The target was a RelE/ParE family toxin from a type II toxin-antitoxin system of Chloroflexota, possibly a single domain of it. Its site spanned a helical face (F3 to F11), a strand (Q52 to W59) and the loop residues running on to L69.

Target sequence: MAFRDDLRQAFDLISHRPSVGAAATNVALPDVRRVYLGRIRYFIYYRVKPDQVEILALWHGNRGQNPEL

Starting nanobody: QVQLVESGGGLVQAGGSLRLSCAASGRTSSISTMGWFRQAQGKEREFVATILVEIDFTYYTNSVKGRFTISRDDATNTVYLQMNSLKPEDTAIYYCAAPGDKDGLLLSITKRFNYWGQGTQVTVSS

The two are predicted to dock like this:
């Protein structure tokens, strides 16, 4: 299914290139980035830690509110 | 209201396997995500694995990837954690968790999970 495949590919990309996302200044938690997946219309919010990338939330792009991170 | 009950913990030798179960009851139709967290003595509770219920999508912390598998039985509202190749550092209390009725798919942020089970002890001896 395209949704599941797109998520997996995005997680892999973020893990290898954590700077690929834009800084997410629309959330309270510091050091959060987000990537938009246009085909499935989801944002992936993540945070880069010294020894790992932490995927925080999946947020549908048509929602009127930002995630509470 | 949602109640979560874990089972399947115990004592196992390093390299062994255990299967944890988390049975959800109550108003389960609002559950979008179920996950496993663990807390070793003296440490903060940490994310282990999450499953997005409707699309059967799984996400794991790096240290368990390839060894642990989260799965769900739709008929019984039960989530499992199959733990293979266990190491002493996997020793912890394992908690099943679900976010409340907030929308969004919360994967790893413990403070946003509202429902927690009582925990089940997993001890891995060398």
């Amino acid at each position: 299914m395209a949704f599941r495949d797109d998520l997996r590919q995005a997680f892999d990309l973020i893990s290898h290139r954590p700077s690929v996302g834009a800084a997410a200044t629309n959330v309270a938690l510091p050091d959060v980035r987000r990537v938009y997946l246009g085909r499935i219309r989801y944002f992936i919010y993540y945070r880069v830690k010294p020894d790992q990338v932490e995927i925080l939330a999946l947020w549908h792009g048509n929602r009127g509110q930002n995630p509470e991170l | 209201q949602v109640q979560l009950v874990e089972s399947g913990g115990g004592l196992v030798q390093a390299g062994g396997s255990l299967r944890l179960s988390c049975a959800a009851s109550g108003r389960t139709s609002s559950i979008s995500t179920m996950g496993w967290f663990r807390q070793a003595q003296g440490k903060e509770r940490e994310f282990v694995a999450t499953i997005l219920v409707e699309i059967d999508f799984t996400y794991y912390t790096n240290s368990v990837k390839g060894r642990f598998t989260i799965s769900r039985d739709d008929a019984t509202n039960t989530v499992y954690l199959q733990m293979n190749s266990l190491k002493p550092e996997d020793t912890a209390i394992y908690y099943c968790a679900a976010p409340g009725d907030k929308d969004g798919l919360l994967l790893s942020i413990t403070k946003r999970f509202n429902y927690w089970g009582q925990g089940t002890q997993v001890t891995v001896s060398s």

Numbering is sequential along each chain. Nothing was measured in the lab: every structure and outcome was computed. Each mutant was made from, and compared with, the best design so far, called the baseline.

## Mutant 1: L107→R and I109→F

In the binder's CDR3, L107 packed against target F11, I55 and L58 and formed a backbone hydrogen bond with L56, which I109 also touched. The pair gave a worse predicted binder and was dropped. No reliable pose emerged. A charge in a hydrophobic patch or the added bulk at 109 could have been responsible.

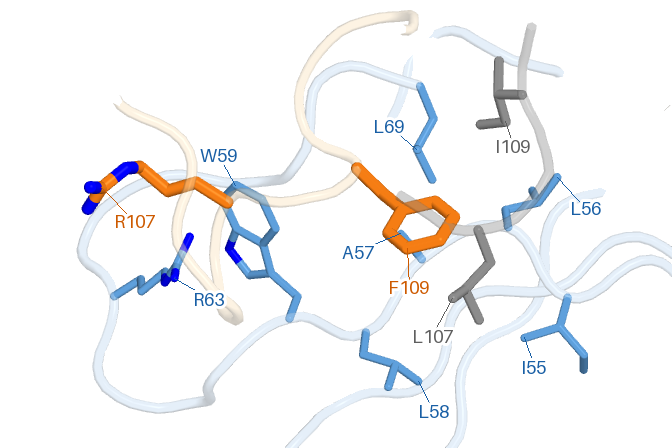
L107→R and I109→F overlaid on the baseline's pose near target I55, L56 and L58, with old side chains gray, new ones orange and target residues blue. Dashes in these pictures mark polar contacts in a single prediction; the discussion ignores those that don't recur across predictions.

## Mutant 2: F57→I and L105→M

F57, in CDR2, lay against target R4, L7, R8 and F11, while L105, in CDR3, packed and paired backbones with target L58. Predicted binding held, and the baseline stayed. M105 kept both interactions, but I57 reached only R4 and L7. New hydrogen bonds from binder I55 and Y59 may have compensated.

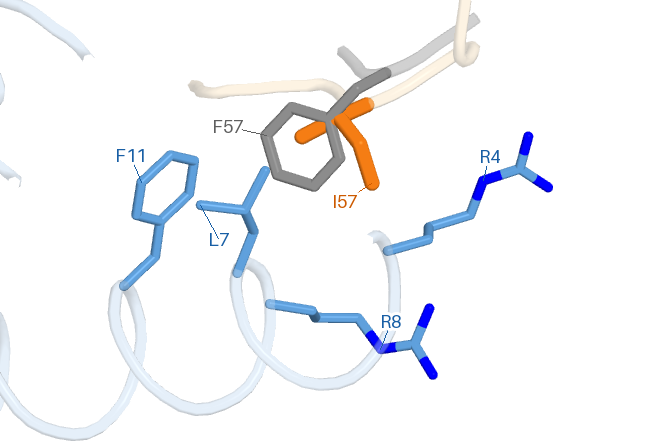
F57→I beside target R4, L7, R8 and F11.

## Mutant 3: D103→E

D103, in CDR3, packed against target R63 and formed a salt bridge with it. The mutant matched the baseline in modelled binding and was not kept. Glutamate preserved the bridge, suggesting that either acid's length would serve.

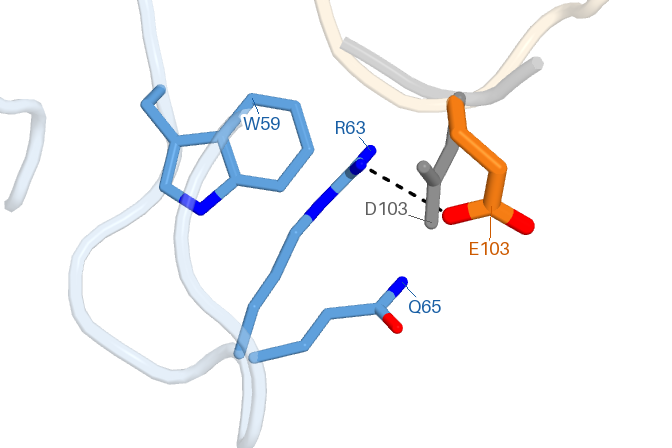
D103→E near target W59, R63 and Q65.

## Mutant 4: K111→R

K111, in CDR3, only grazed target L69. This mutant showed unchanged predicted binding and was set aside. Arginine hydrogen-bonded to the L69 backbone, but such a bond at the chain's end may be worth little.

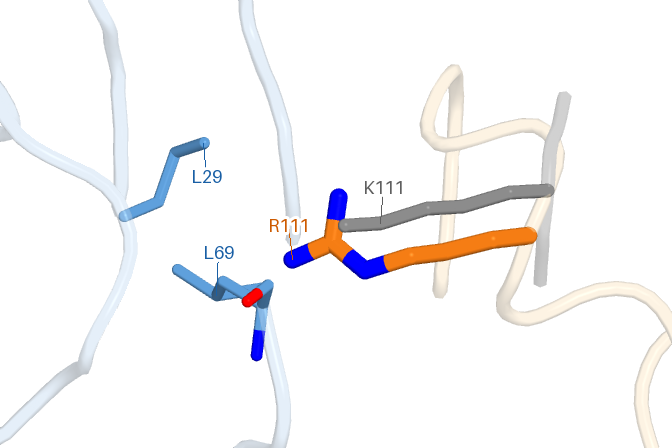
K111→R near target L29 and L69.

## Mutant 5: L107→Y

This mutation replaced only the leucine nestled among target F11, I55 and L58. Introducing tyrosine decreased the predicted affinity, so leucine stayed. The complex could not be modelled with confidence; the patch probably had no room for a large ring with a polar tip.

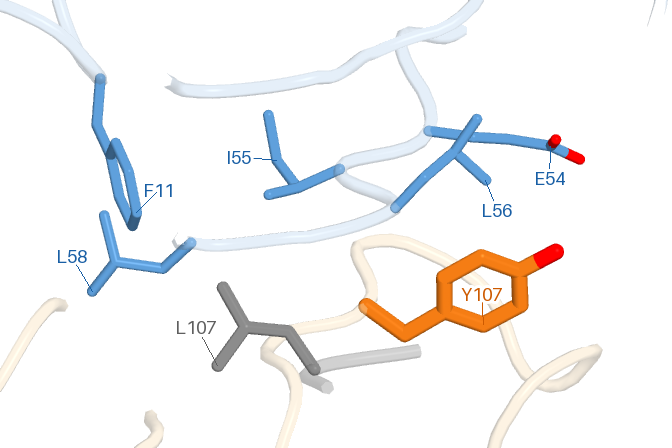
L107→Y beside target F11, I55, L56 and L58.

## Mutant 6: S108→G

S108, in CDR3, hydrogen-bonded to the backbone of target I55. The binder bearing glycine was predicted to engage less tightly and was discarded. Its pose was uncertain, but losing the hydroxyl and loosening the loop were both plausible costs.

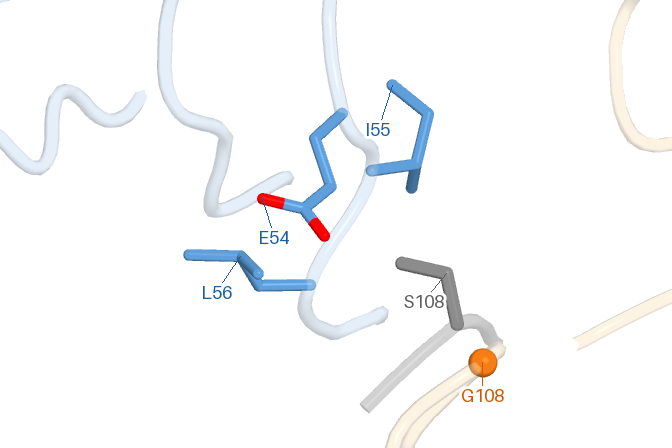
S108→G beside target E54, I55 and L56.

## Mutant 7: P99→A and I109→G

Both positions lay in CDR3, where P99 had no lasting target contact and I109 packed against target L56. The result was a better predicted binder, which became the baseline.

A99 also stayed off the target, while G109 formed a backbone hydrogen bond with L56. Binder D103 paired backbones with target H60, D101 packed on W59, and S108 on E54. Removing a branched side chain and a rigid proline may have let the loop settle along the strand, though neither mutation was tested alone.

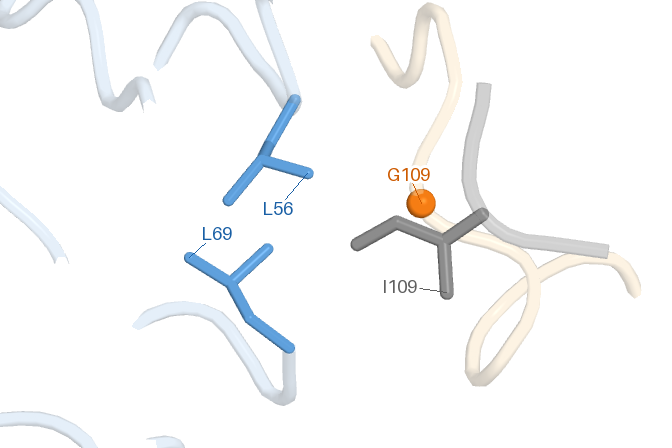
I109→G near target L56 and L69.

## Mutant 8: R112→L

In the new baseline, CDR3 residue R112 rested against target E68. Computed binding with leucine held steady, so arginine remained. L112 touched both E68 and L69, apparently an even trade.

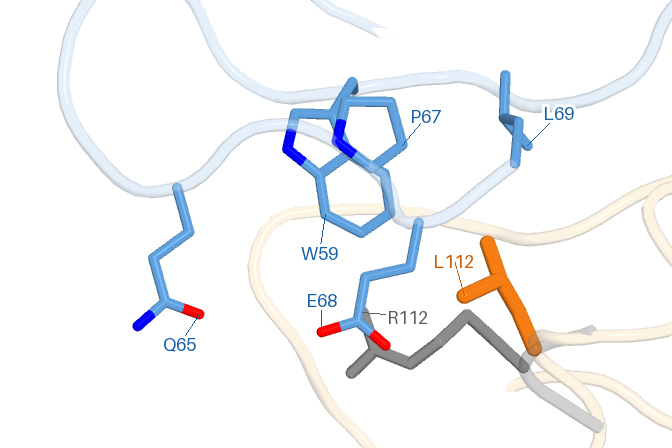
R112→L near target W59, P67, E68 and L69.

## Mutant 9: L106→I

L106, in CDR3, merely brushed target L56 and A57. The mutant outperformed the baseline in predicted binding and replaced it. I106 packed on target W59, and framework residues T61 and N62 met target Q52, while binder D56 gained a backbone hydrogen bond to R4. Isoleucine's β-branching favors an extended backbone, which may have steadied the loop.

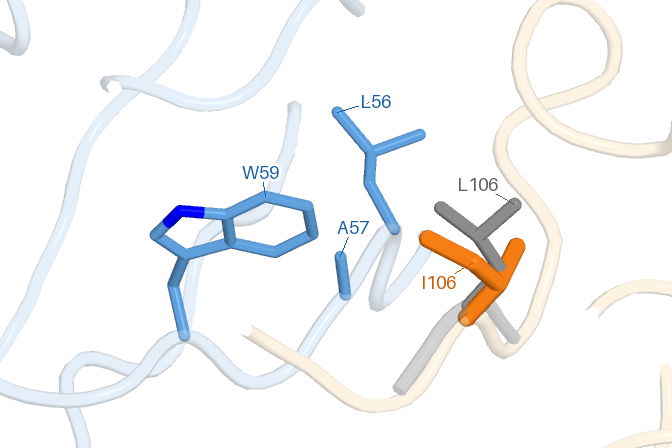
L106→I beside target L56, A57 and W59.

## Mutant 10: R112→V

R112 now formed a salt bridge with target E68 as well as packing against it. The valine mutant showed reduced predicted binding and was dropped. V112 touched only E68, and binder K111 lost its hold on L69. Valine seemed too short to repay the lost bridge with new packing.

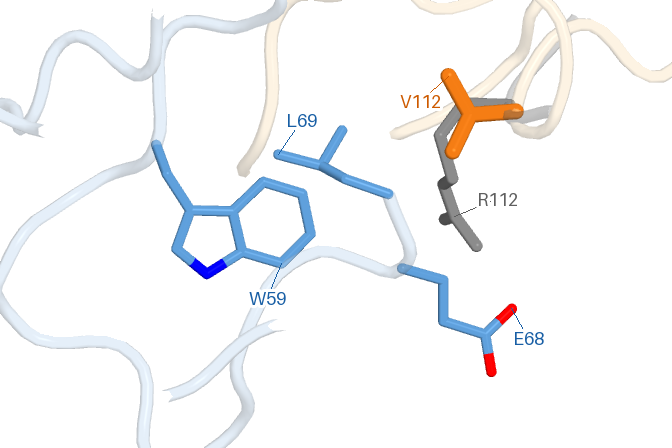
R112→V near target W59, E68 and L69.

## Mutant 11: G104→M

G104, in CDR3, made only glancing contact with target L58, W59 and H60. Introducing methionine left the predicted affinity unchanged, and glycine stayed. M104 reached A57, W59 and P67, but binder D101 came off W59 and R112 stopped packing on E68, so gains and losses probably cancelled.

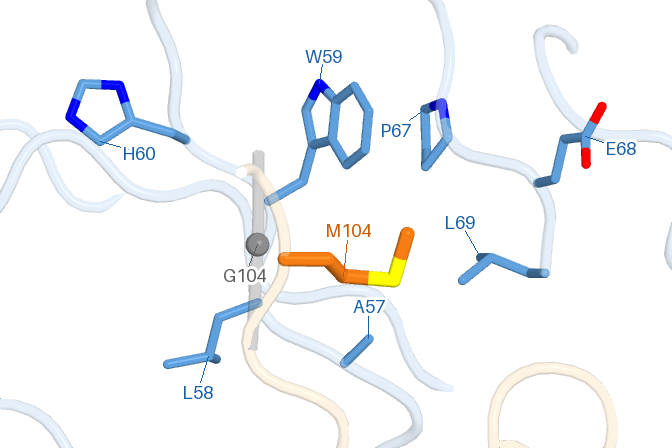
G104→M near target A57, W59 and P67.

## Mutant 12: G104→V

The same glycine, at the edge of target L58 to H60, became valine. This binder was expected to engage less tightly than the baseline and was not kept. V104 packed only on W59, while the binder lost D101's contact there and R112's salt bridge. Valine appeared to disturb its neighbors without methionine's compensating reach.

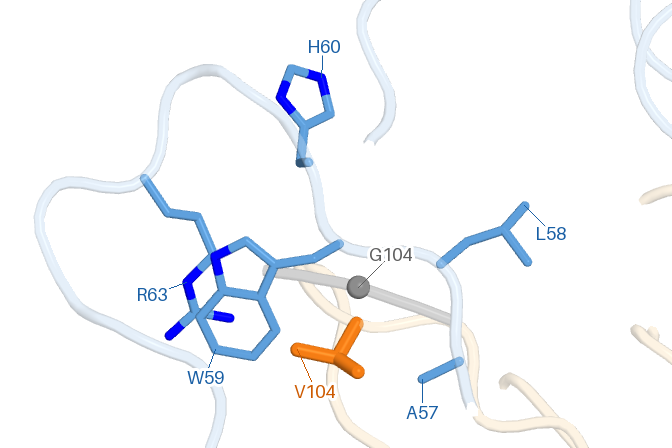
G104→V beside target L58, W59 and H60.

## Mutant 13: I106→P and L107→K

I106 lay on target W59, and L107 still filled the patch at F11, I55 and L58. Together the mutations made a far worse predicted binder, which was discarded. No dependable pose was found. Proline could have distorted the backbone pairing, and lysine would have put a charge among hydrophobic residues; their effects could not be separated.

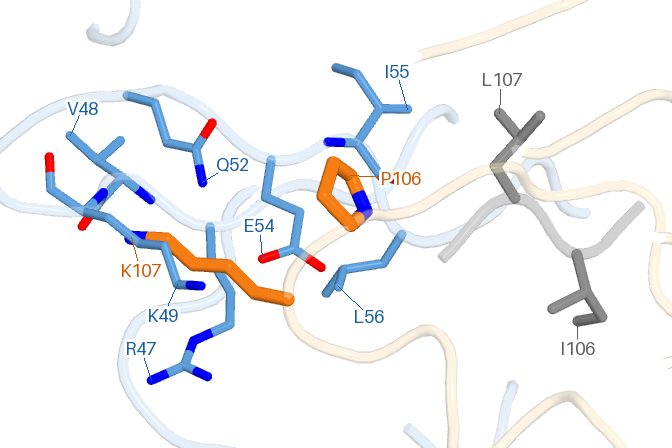
I106→P and L107→K overlaid on the baseline's pose near target E54, I55 and L56.

## Mutant 14: R112→L

Leucine was tried again at 112, where arginine now both packed and paired charges with target E68. Predicted binding improved greatly, and this mutant became the baseline.

L112 packed against W59, P67, E68 and L69, a largely nonpolar surface that likely outweighed the salt bridge. Binder L105 also reached target Y42. The only sequence difference from mutant 8 was I106, which may have positioned the loop so that leucine could reach W59 and P67.

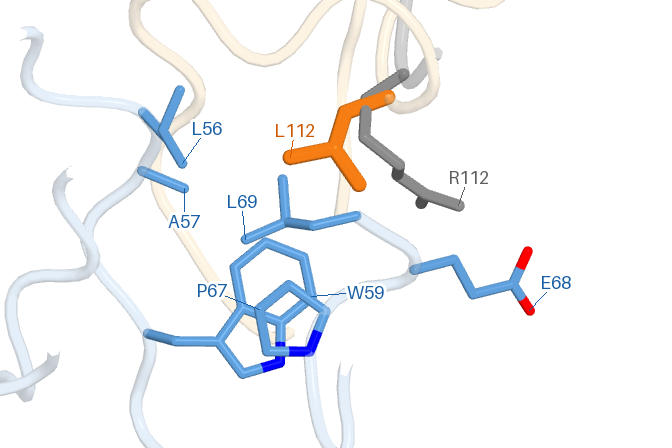
R112→L beside target W59, P67, E68 and L69.

## Mutant 15: D101→S and K111→A

Binder D101 packed on target W59, and K111 on L69. The mutant equalled the baseline in computed binding and was not adopted. Both smaller residues kept those contacts, suggesting that neither contact depended on charge.

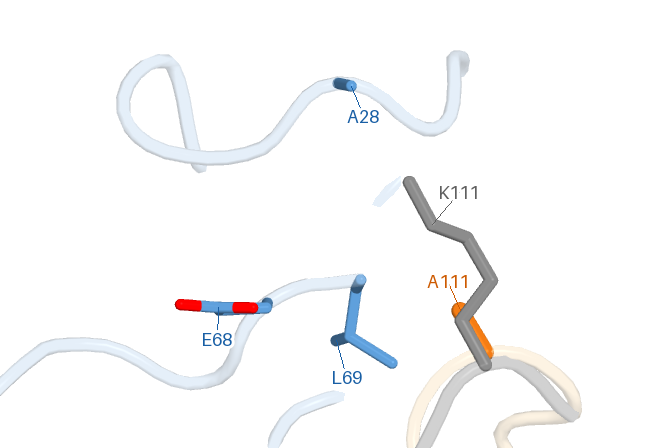
K111→A near target A28, E68 and L69.

## Mutant 16: S32→N and D101→S

S32, in CDR1, had no consistent target contact, and D101 lay against target W59. The mutant showed no change in predicted binding, so the baseline stood. N32 remained off the interface, and serine again preserved the W59 contact.

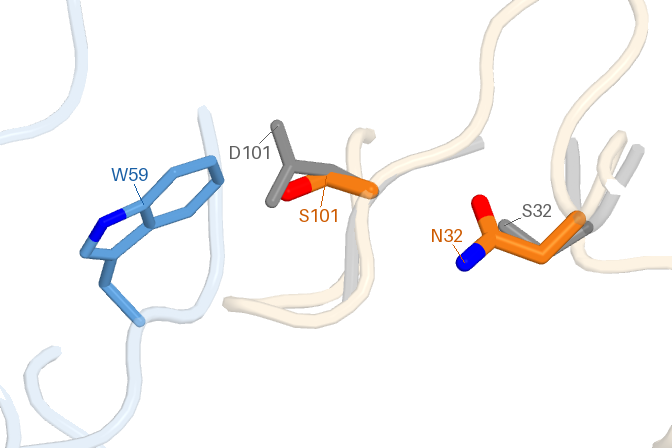
S32→N and D101→S, shown with target W59.

## What the target favored

The best design was mutant 14, carrying P99→A, L106→I, I109→G and R112→L. It was predicted to bind far better than the starting nanobody, with a confidently modelled interface.

Final sequence: QVQLVESGGGLVQAGGSLRLSCAASGRTSSISTMGWFRQAQGKEREFVATILVEIDFTYYTNSVKGRFTISRDDATNTVYLQMNSLKPEDTAIYYCAAAGDKDGLILSGTKLFNYWGQGTQVTVSS

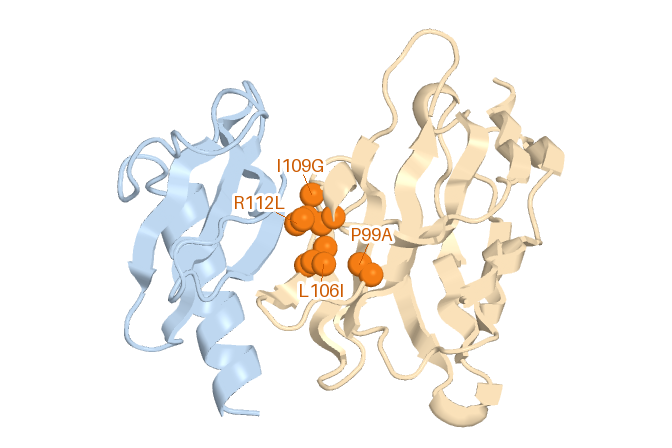
The final complex, with the target pale blue, the binder pale orange and the side chains changed from the start as orange spheres.

The predictions favored a CDR3 laid along the target's strand, with binder residues 103, 105 and 107 to 109 pairing backbones with target H60, L58 and L56. They favored leucine at 107 for the F11, I55 and L58 patch, serine at 108 for hydrogen bonds to E54 and I55, and glycine at 109 together with alanine at 99. Isoleucine at 106 combined well with leucine at 112, which covered target W59 and P67 to L69.

In CDR2, binder I55, F57 and Y59 supplied hydrophobic packing against the target's helix, and T58 hydrogen-bonded to R8. Binder positions 32, 57, 101, 103, 105 and 111 tolerated the substitutions tried, without a predicted gain.

The predictions argued against tyrosine at 107, glycine at 108 and valine at 104 or 112. Positive charge at 107, phenylalanine at 109 and proline at 106 also looked best avoided, though each was tested only in a double mutant.